Side-chain swaps in a minibinder against a Segatella copri protein

The target was the PD(D/E)XK endonuclease domain-containing protein from Segatella copri.

Target sequence: MKKLANIDIGLCGEYYVCAQMHLKGWTASMTLKNYPGIDILGYNPTENKRTEIQVKTGQNKYTVLTGLNTDNFNKSIGSITQPYVFVHLLDDDNIECYILTSADFVSLSKSVYSKMSTVTQGKTAPIKFKWSDLQQYKNKWNNLW

Starting binder sequence: QRERPLTEKEIAESIPFAIVEAYNDFVEEYGLSALKTPEGRAELLDMIKGALEDVFQFVEENQ

In silico complex, binder last:
């Protein structure tokens, strides 16, 4: 898959997650552009459940951005209540999804932050997950409720 | 999510931090001995490239 512009990457991931959610019995819709903290609203009529999720998409072979930064980590991490779907755009026909509960996202984010150098923790840097650390969450769509 | 755009100073300092993090990831995954081979060095270069691409995405998302 060729390198996409970053806005196209995000839209691609969000459209893909919506499609996957519909296939799995959810009614899903994307939020309006620049809606803070939530990318997709979902309702599962069979389970009578609602979800508000954040989607993070990447083409990078190794890592994906979480949307968290080191300079305000302690404040930002405390406000996370939604599940996350990470989308790896590997190839035209190879897209993988990793679904984390809010608790899993918070736990992994804290682990990553604690391992970053103390110089980095005192500056402004993005917090990233390695795709290899997300493998246990692959296709775990039941983590949405 | 950031409530304000990144400053030029913040952008500039994220670059060396991204390289350090890529190096630490490389060492964790492959060990220092991988640097003795052309394949290991090529892998490190690829990881650094990816880390810088992450920085550029970070910049674009926070403008």

Everything said here about structures and binding comes from computed predictions, with nothing measured.

1. With D25A and E60M engineered into the binder, the target was predicted to find it an essentially unchanged partner. Binder D25, in helix 1, had only grazed target K130, so alanine had little to lose. E60, in helix 3, had hydrogen-bonded to target N6, whereas methionine found no lasting contact. That bond seemed dispensable, although a new salt bridge from binder E21 to target K128 may have compensated. The starting design remained the template, meaning the best design so far.

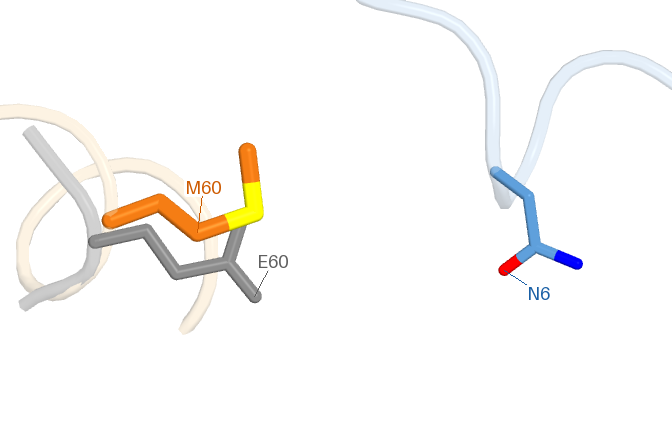
The E60M swap beside target N6, with the old side chain in gray, the new one in orange and target residues in blue. Each close-up shows one of several predicted models, with close polar atoms joined by dashes; only those that persist from model to model count as bonds in the text.

2. The mutant with E13D and Q57E came next, and it was predicted to outperform the template. In helix 1, the shorter aspartate kept E13's contact with target K123 and added a salt bridge to it. In helix 3, E57 stayed against target L65 but let go of N6. Elsewhere, binder D25 paired with target K130 and F58 reached T124. Better pairing of acids with the target's lysines was a plausible reason, though neither swap was tested alone. This mutant became the template.

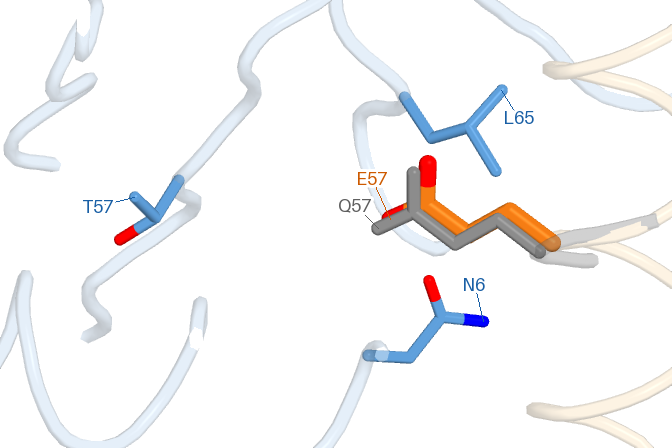
The Q57E swap with target N6, T57 and L65.

3. Against the template, the F58T and E61M mutant lost heavily on predicted affinity. Binder F58, in helix 3, had rested its ring against target N69, T124, A125 and P126, while E61 had only brushed L65. The mutant could not be placed on the target reliably, so there were no new contacts to read. Trading a broad ring for a small, polar threonine was the likelier cause, but both swaps came together and both were dropped.

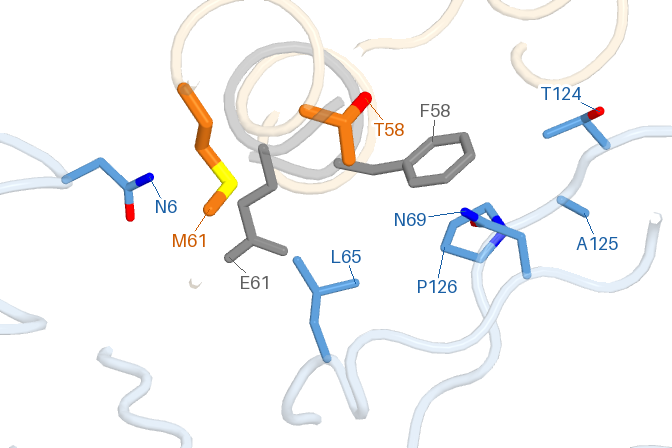
The F58T and E61M swaps with target N6, L65, N69, T124, A125 and P126.

4. Together, D54H, E57R, F58W and N62T were unfavorable for predicted binding. All four lay in helix 3. Histidine at 54 spread over target N60, T63, V64, L65 and K128, but gave up the aspartate's salt bridge to K128. R57 added target I9, W58 kept the ring's neighbors and hydrogen-bonded to N69, and T62 lost a faint touch on N69. So a wider footprint did not help. Removing acids from a binder facing several lysines may have been the cost, though no single swap could be blamed.

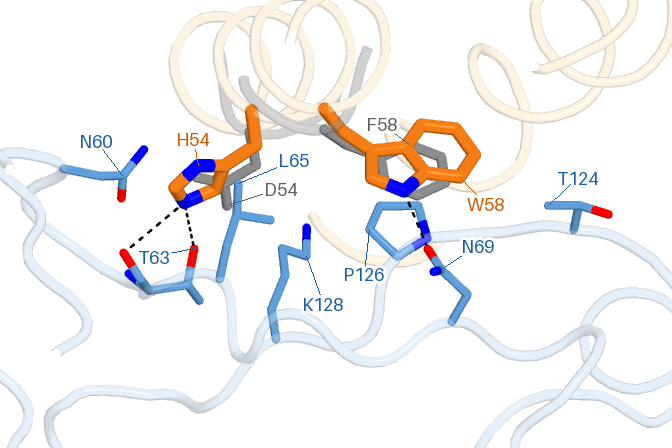
The D54H and F58W swaps with target N60, T63, L65, N69, T124, P126 and K128.

5. When the binder carried E57I, its predicted affinity held steady. Isoleucine lay against target L65, as glutamate had, and also reached N6. Binder E60 regained its hydrogen bond to N6, while S14 lost one to the backbone of target T124. Apparently the contact with L65 could be made by either a hydrophobic side chain or the carbon stem of an acid. The template kept E57.

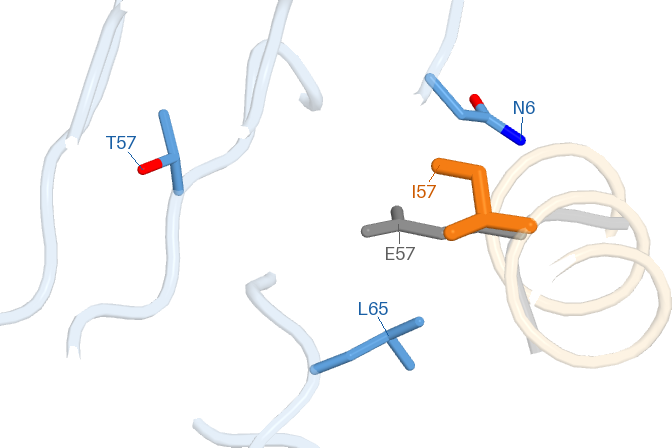
The E57I swap with target N6, T57 and L65.

6. As a variant of the template, S14L was a stronger binder in the prediction. The serine, in helix 1, had hydrogen-bonded to the backbone of target T124. Leucine gave that up and settled against A125, in the same loop that F58 touched. Binder R2 also came to rest on T124, and E60 bonded to target N6. A modest nonpolar contact was probably worth more here than a hydrogen bond that water could also supply. L14 joined the template.

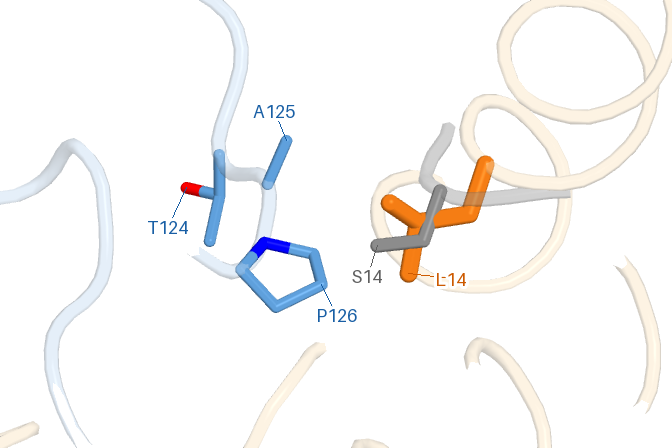
The S14L swap with target T124, A125 and P126.

7. With R2F and E3K built into the binder's opening loop, the target was expected to find it much the same partner. R2 had formed a salt bridge with target D71 and a hydrogen bond with T124. Phenylalanine kept neither, and position 3 had no stable contact before or after. Binder R4 picked up a hydrogen bond to T124, suggesting that this loop could rearrange at little cost. Neither swap was kept.

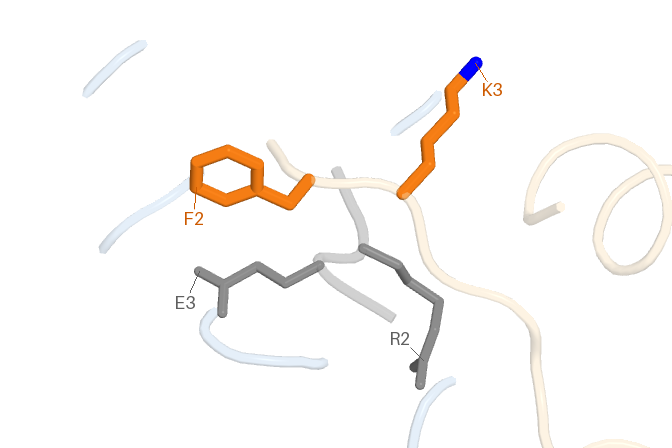
The R2F and E3K swaps, with the old binder laid onto the new pose and no target residue near enough to draw.

8. The mutant with E43N and E53K, both in helix 3, underperformed the template in the prediction. E43 had made a salt bridge with target K61 and a hydrogen bond with Y62; the shorter, neutral asparagine merely skimmed Y62. At 53, an acid on the fringe of target K3 became a lysine, putting two positive charges close together. Both swaps plausibly worsened the charge match, and their shares could not be separated.

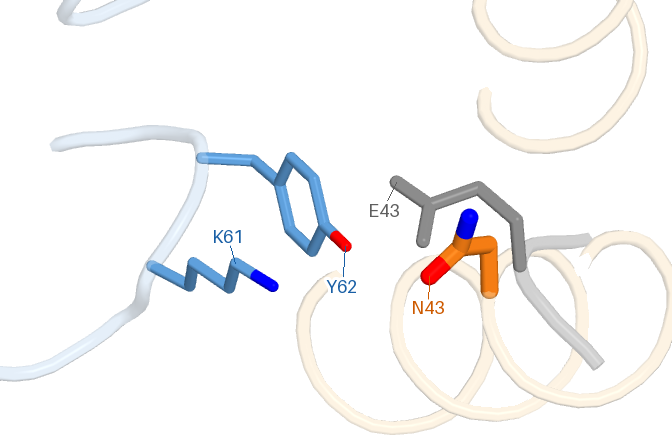
The E43N swap with target K61 and Y62.

9. Against the template, the mutant carrying E3K, L6R, D25E and E57M lost on predicted affinity. Binder K3 stayed clear of the target, R6 leaned on target T124, E25 preserved the salt bridge to K130, and M57 added N6 and I9 to its contact with L65. Meanwhile binder R2 lost its hold on target D71 and T124, but a similar loss had been tolerated in mutant 7. The contacts gave no clear explanation, though the binder's more positive overall charge may have contributed.

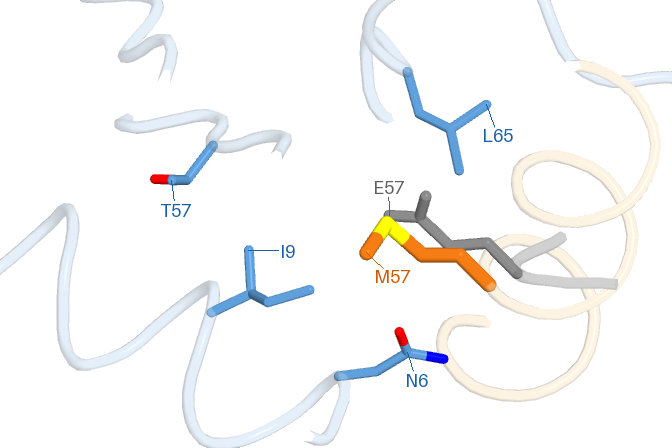
The E57M swap with target N6, I9, T57 and L65.

10. F58L, on its own, was strongly unfavorable for predicted binding. Phenylalanine had spanned target N69, T124, A125 and P126, and leucine retained only P126. Binder R2 also lost its hydrogen bond to T124. Since leucine is hydrophobic too, greasiness alone was evidently not enough. The site seemed to need the reach and flat face of the ring, and the template kept F58.

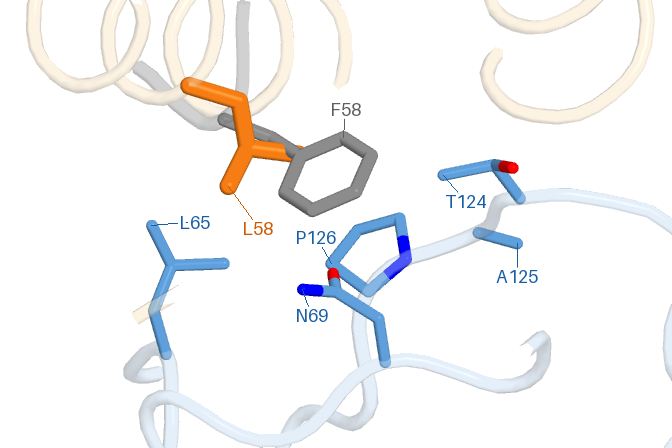
The F58L swap with target L65, N69, T124, A125 and P126.

11. When the binder carried R2K, K9E, D46E and G50S, its expected affinity stayed about level. K2 lost the arginine's contacts with target D71 and T124, while K9E removed a positive charge near target K123. In helix 3, E46 still lay against target Y62 but lacked the aspartate's hydrogen bond to it and its salt bridge to K61. S50 kept the backbone hydrogen bond to target N60 and added contact with Y62. Gains and losses may have cancelled, and the template stood.

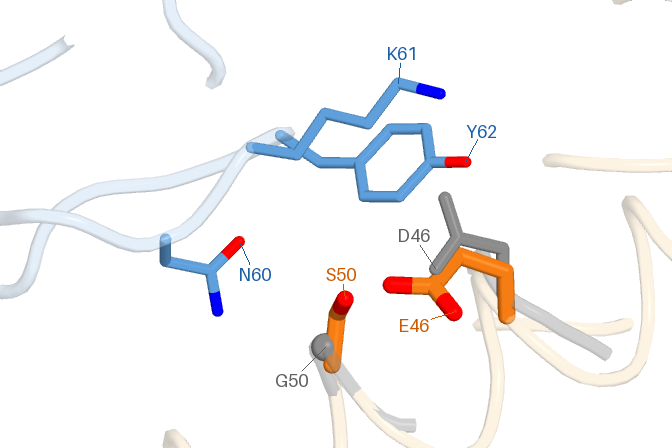
The D46E and G50S swaps with target N60, K61 and Y62.

12. As a variant of the template, E61A was predicted to be an equally effective binder. The glutamate, near the end of helix 3, had only brushed target L65, and alanine made no lasting contact. Binder F17 slipped off target K123 without evident cost. Position 61 thus appeared to contribute little, which pointed further toward F58T as the trouble in mutant 3. The swap was not carried forward.

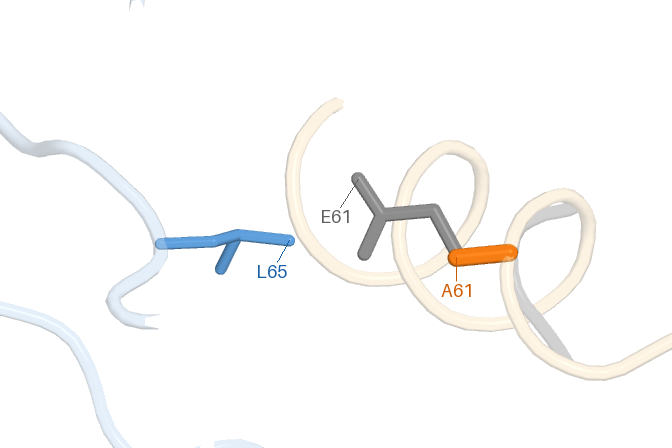
The E61A swap beside target L65.

13. With L14F engineered into the binder, the target was predicted to find it a much looser partner. The ring touched target T124 as well as A125, which might look like a gain. However, binder F17 lost contact with target K123, and D54 with L65. The contacts did not fully account for so large a drop, but the bulkier, stiffer side chain may have kept the helices from seating properly.

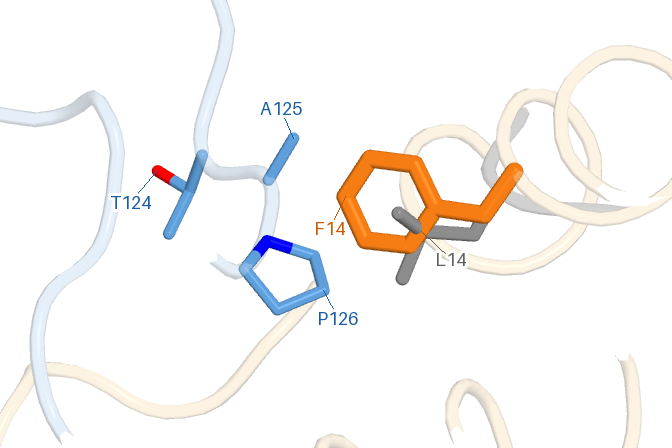
The L14F swap with target T124, A125 and P126.

14. The mutant with F17Y, E28I, E60Q and E61Y was computed to underperform the template. In helix 1, F17 had lain against target T118, Q121 and K123, whereas tyrosine touched only T120. Isoleucine at 28 abolished a salt bridge to target K130. In helix 3, Q60 kept the hydrogen bond to target N6, and Y61 rested on L65. The losses along helix 1 probably outweighed that added contact, though none was isolated.

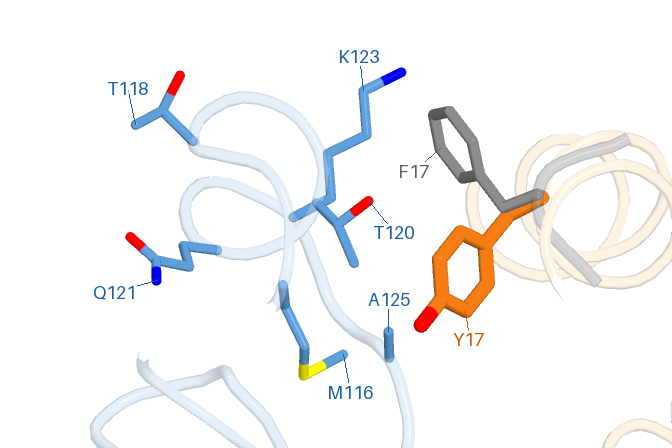
The F17Y swap with target M116, T118, T120, Q121, K123 and A125.

15. Against the template, the E53D mutant tied on predicted affinity. The glutamate had been just within reach of target K3, and aspartate made similarly faint contact with K3 and N60. Binder E43 gained some contact with target Y62. With the negative charge preserved, length seemed to matter little at this edge of helix 3. The template kept E53.

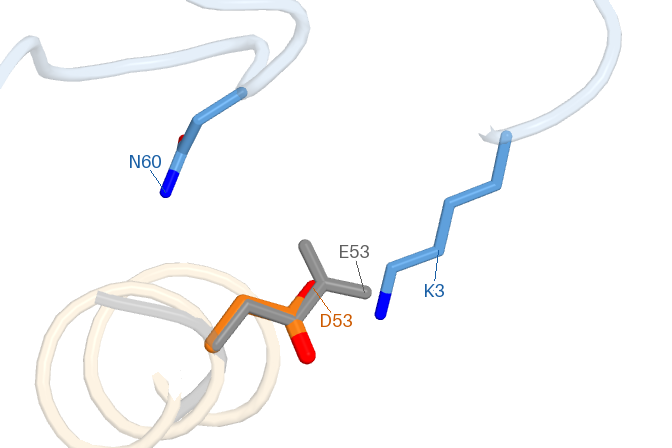
The E53D swap with target K3 and N60.

16. L14E was highly unfavorable for binding in the model. Glutamate still touched target A125 and even reached P126, but these nonpolar side chains offered its charge no partner. Farther off, binder E28 lost its salt bridge to target K130, and E60 its hydrogen bond to N6. Stripping water from an unpaired acid was a likely penalty. Leucine stayed, having done better here than serine, phenylalanine or glutamate.

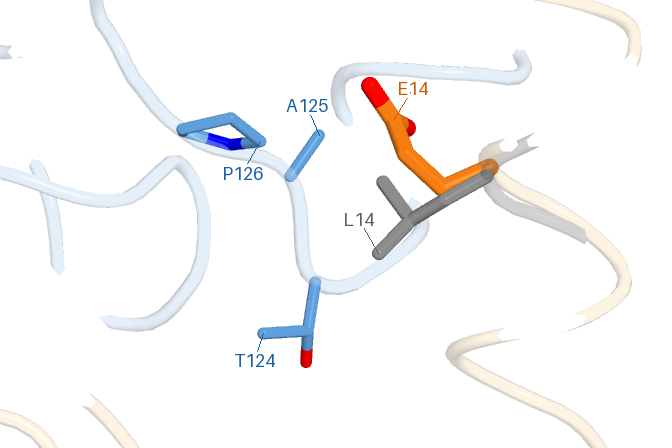
The L14E swap with target T124, A125 and P126.

17. When the binder carried F58N, its predicted affinity fell. Asparagine hydrogen-bonded to target N69 and touched P126, but left T124 and A125. Binder E10 also lost its hydrogen bond to T124, and D46 its packing against target Y62. The fall was smaller than with leucine, perhaps because the bond to N69 repaid some of the loss. Once again, a smaller side chain seemed unable to replace the ring.

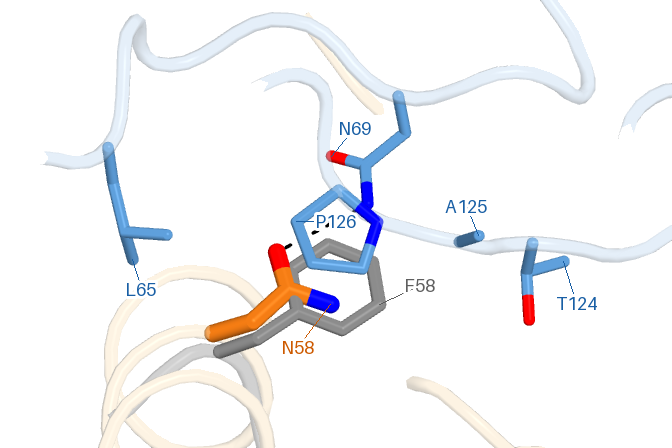
The F58N swap with target L65, N69, T124, A125 and P126.

18. As a variant of the template, the mutant with K9E, V20N, G50A and A51S was a stronger predicted binder. E9 removed the like charge near target K123, and position 20 had no stable target contact either way. In helix 3, A50 traded glycine's backbone hydrogen bond to target N60 for packing against N60 and Y62; alanine also generally favors helices. S51 turned a faint contact into a hydrogen bond with target K128. Binder F17 shifted from target K123 onto M116, A125 and P126, while D46 lost its polar bonds to K61 and Y62. A snugger fit was a reasonable inference, but the credit belonged to the set, and all four were kept.

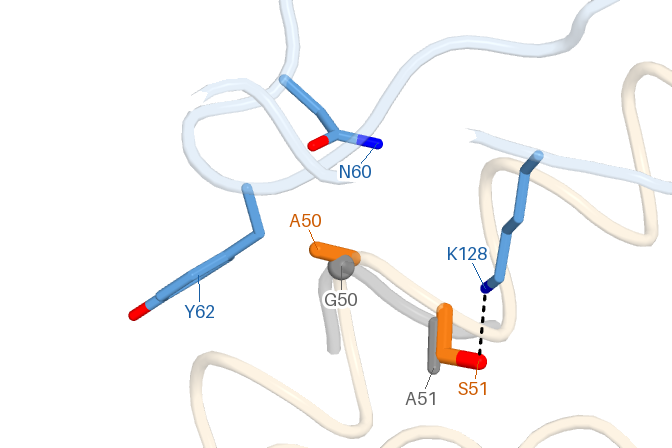
The G50A and A51S swaps with target N60, Y62 and K128.

That last mutant was the best design overall. It combined K9E, E13D, S14L, V20N, G50A, A51S and Q57E, had a confidently modelled interface, and was predicted to bind far better than the start.

Final binder sequence: QRERPLTEEEIADLIPFAINEAYNDFVEEYGLSALKTPEGRAELLDMIKASLEDVFEFVEENQ

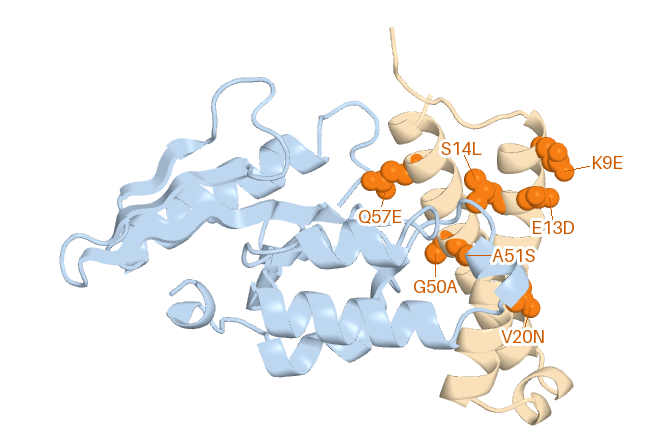
The whole final complex, with the target in pale blue, the binder in pale orange and side chains that differ from the start as orange spheres.

So what did this target want? Above all, the predictions favored well-fitted nonpolar side chains against its loop from T124 to P126: phenylalanine at binder position 58 and leucine at 14. They disfavored smaller residues at 58, and a ring or an acid at 14. Binder F17 lay against the same loop in the final design, though it was never varied alone.

Around that core, the favored design set acids opposite the target's lysines: D13 at K123, E28 at K130, E43 at K61 and D54 at K128. It also had small side chains on helix 3, with A50 against target N60 and Y62 and S51 bonded to K128. The evidence for these came from combined swaps, so it was less firm. Binder positions 2, 57, 60 and 61 tolerated some change, and extra contacts were no guarantee of a gain. The predictions favored keeping the core's shape and the acids around it, and avoiding new positive charge near the target's lysines.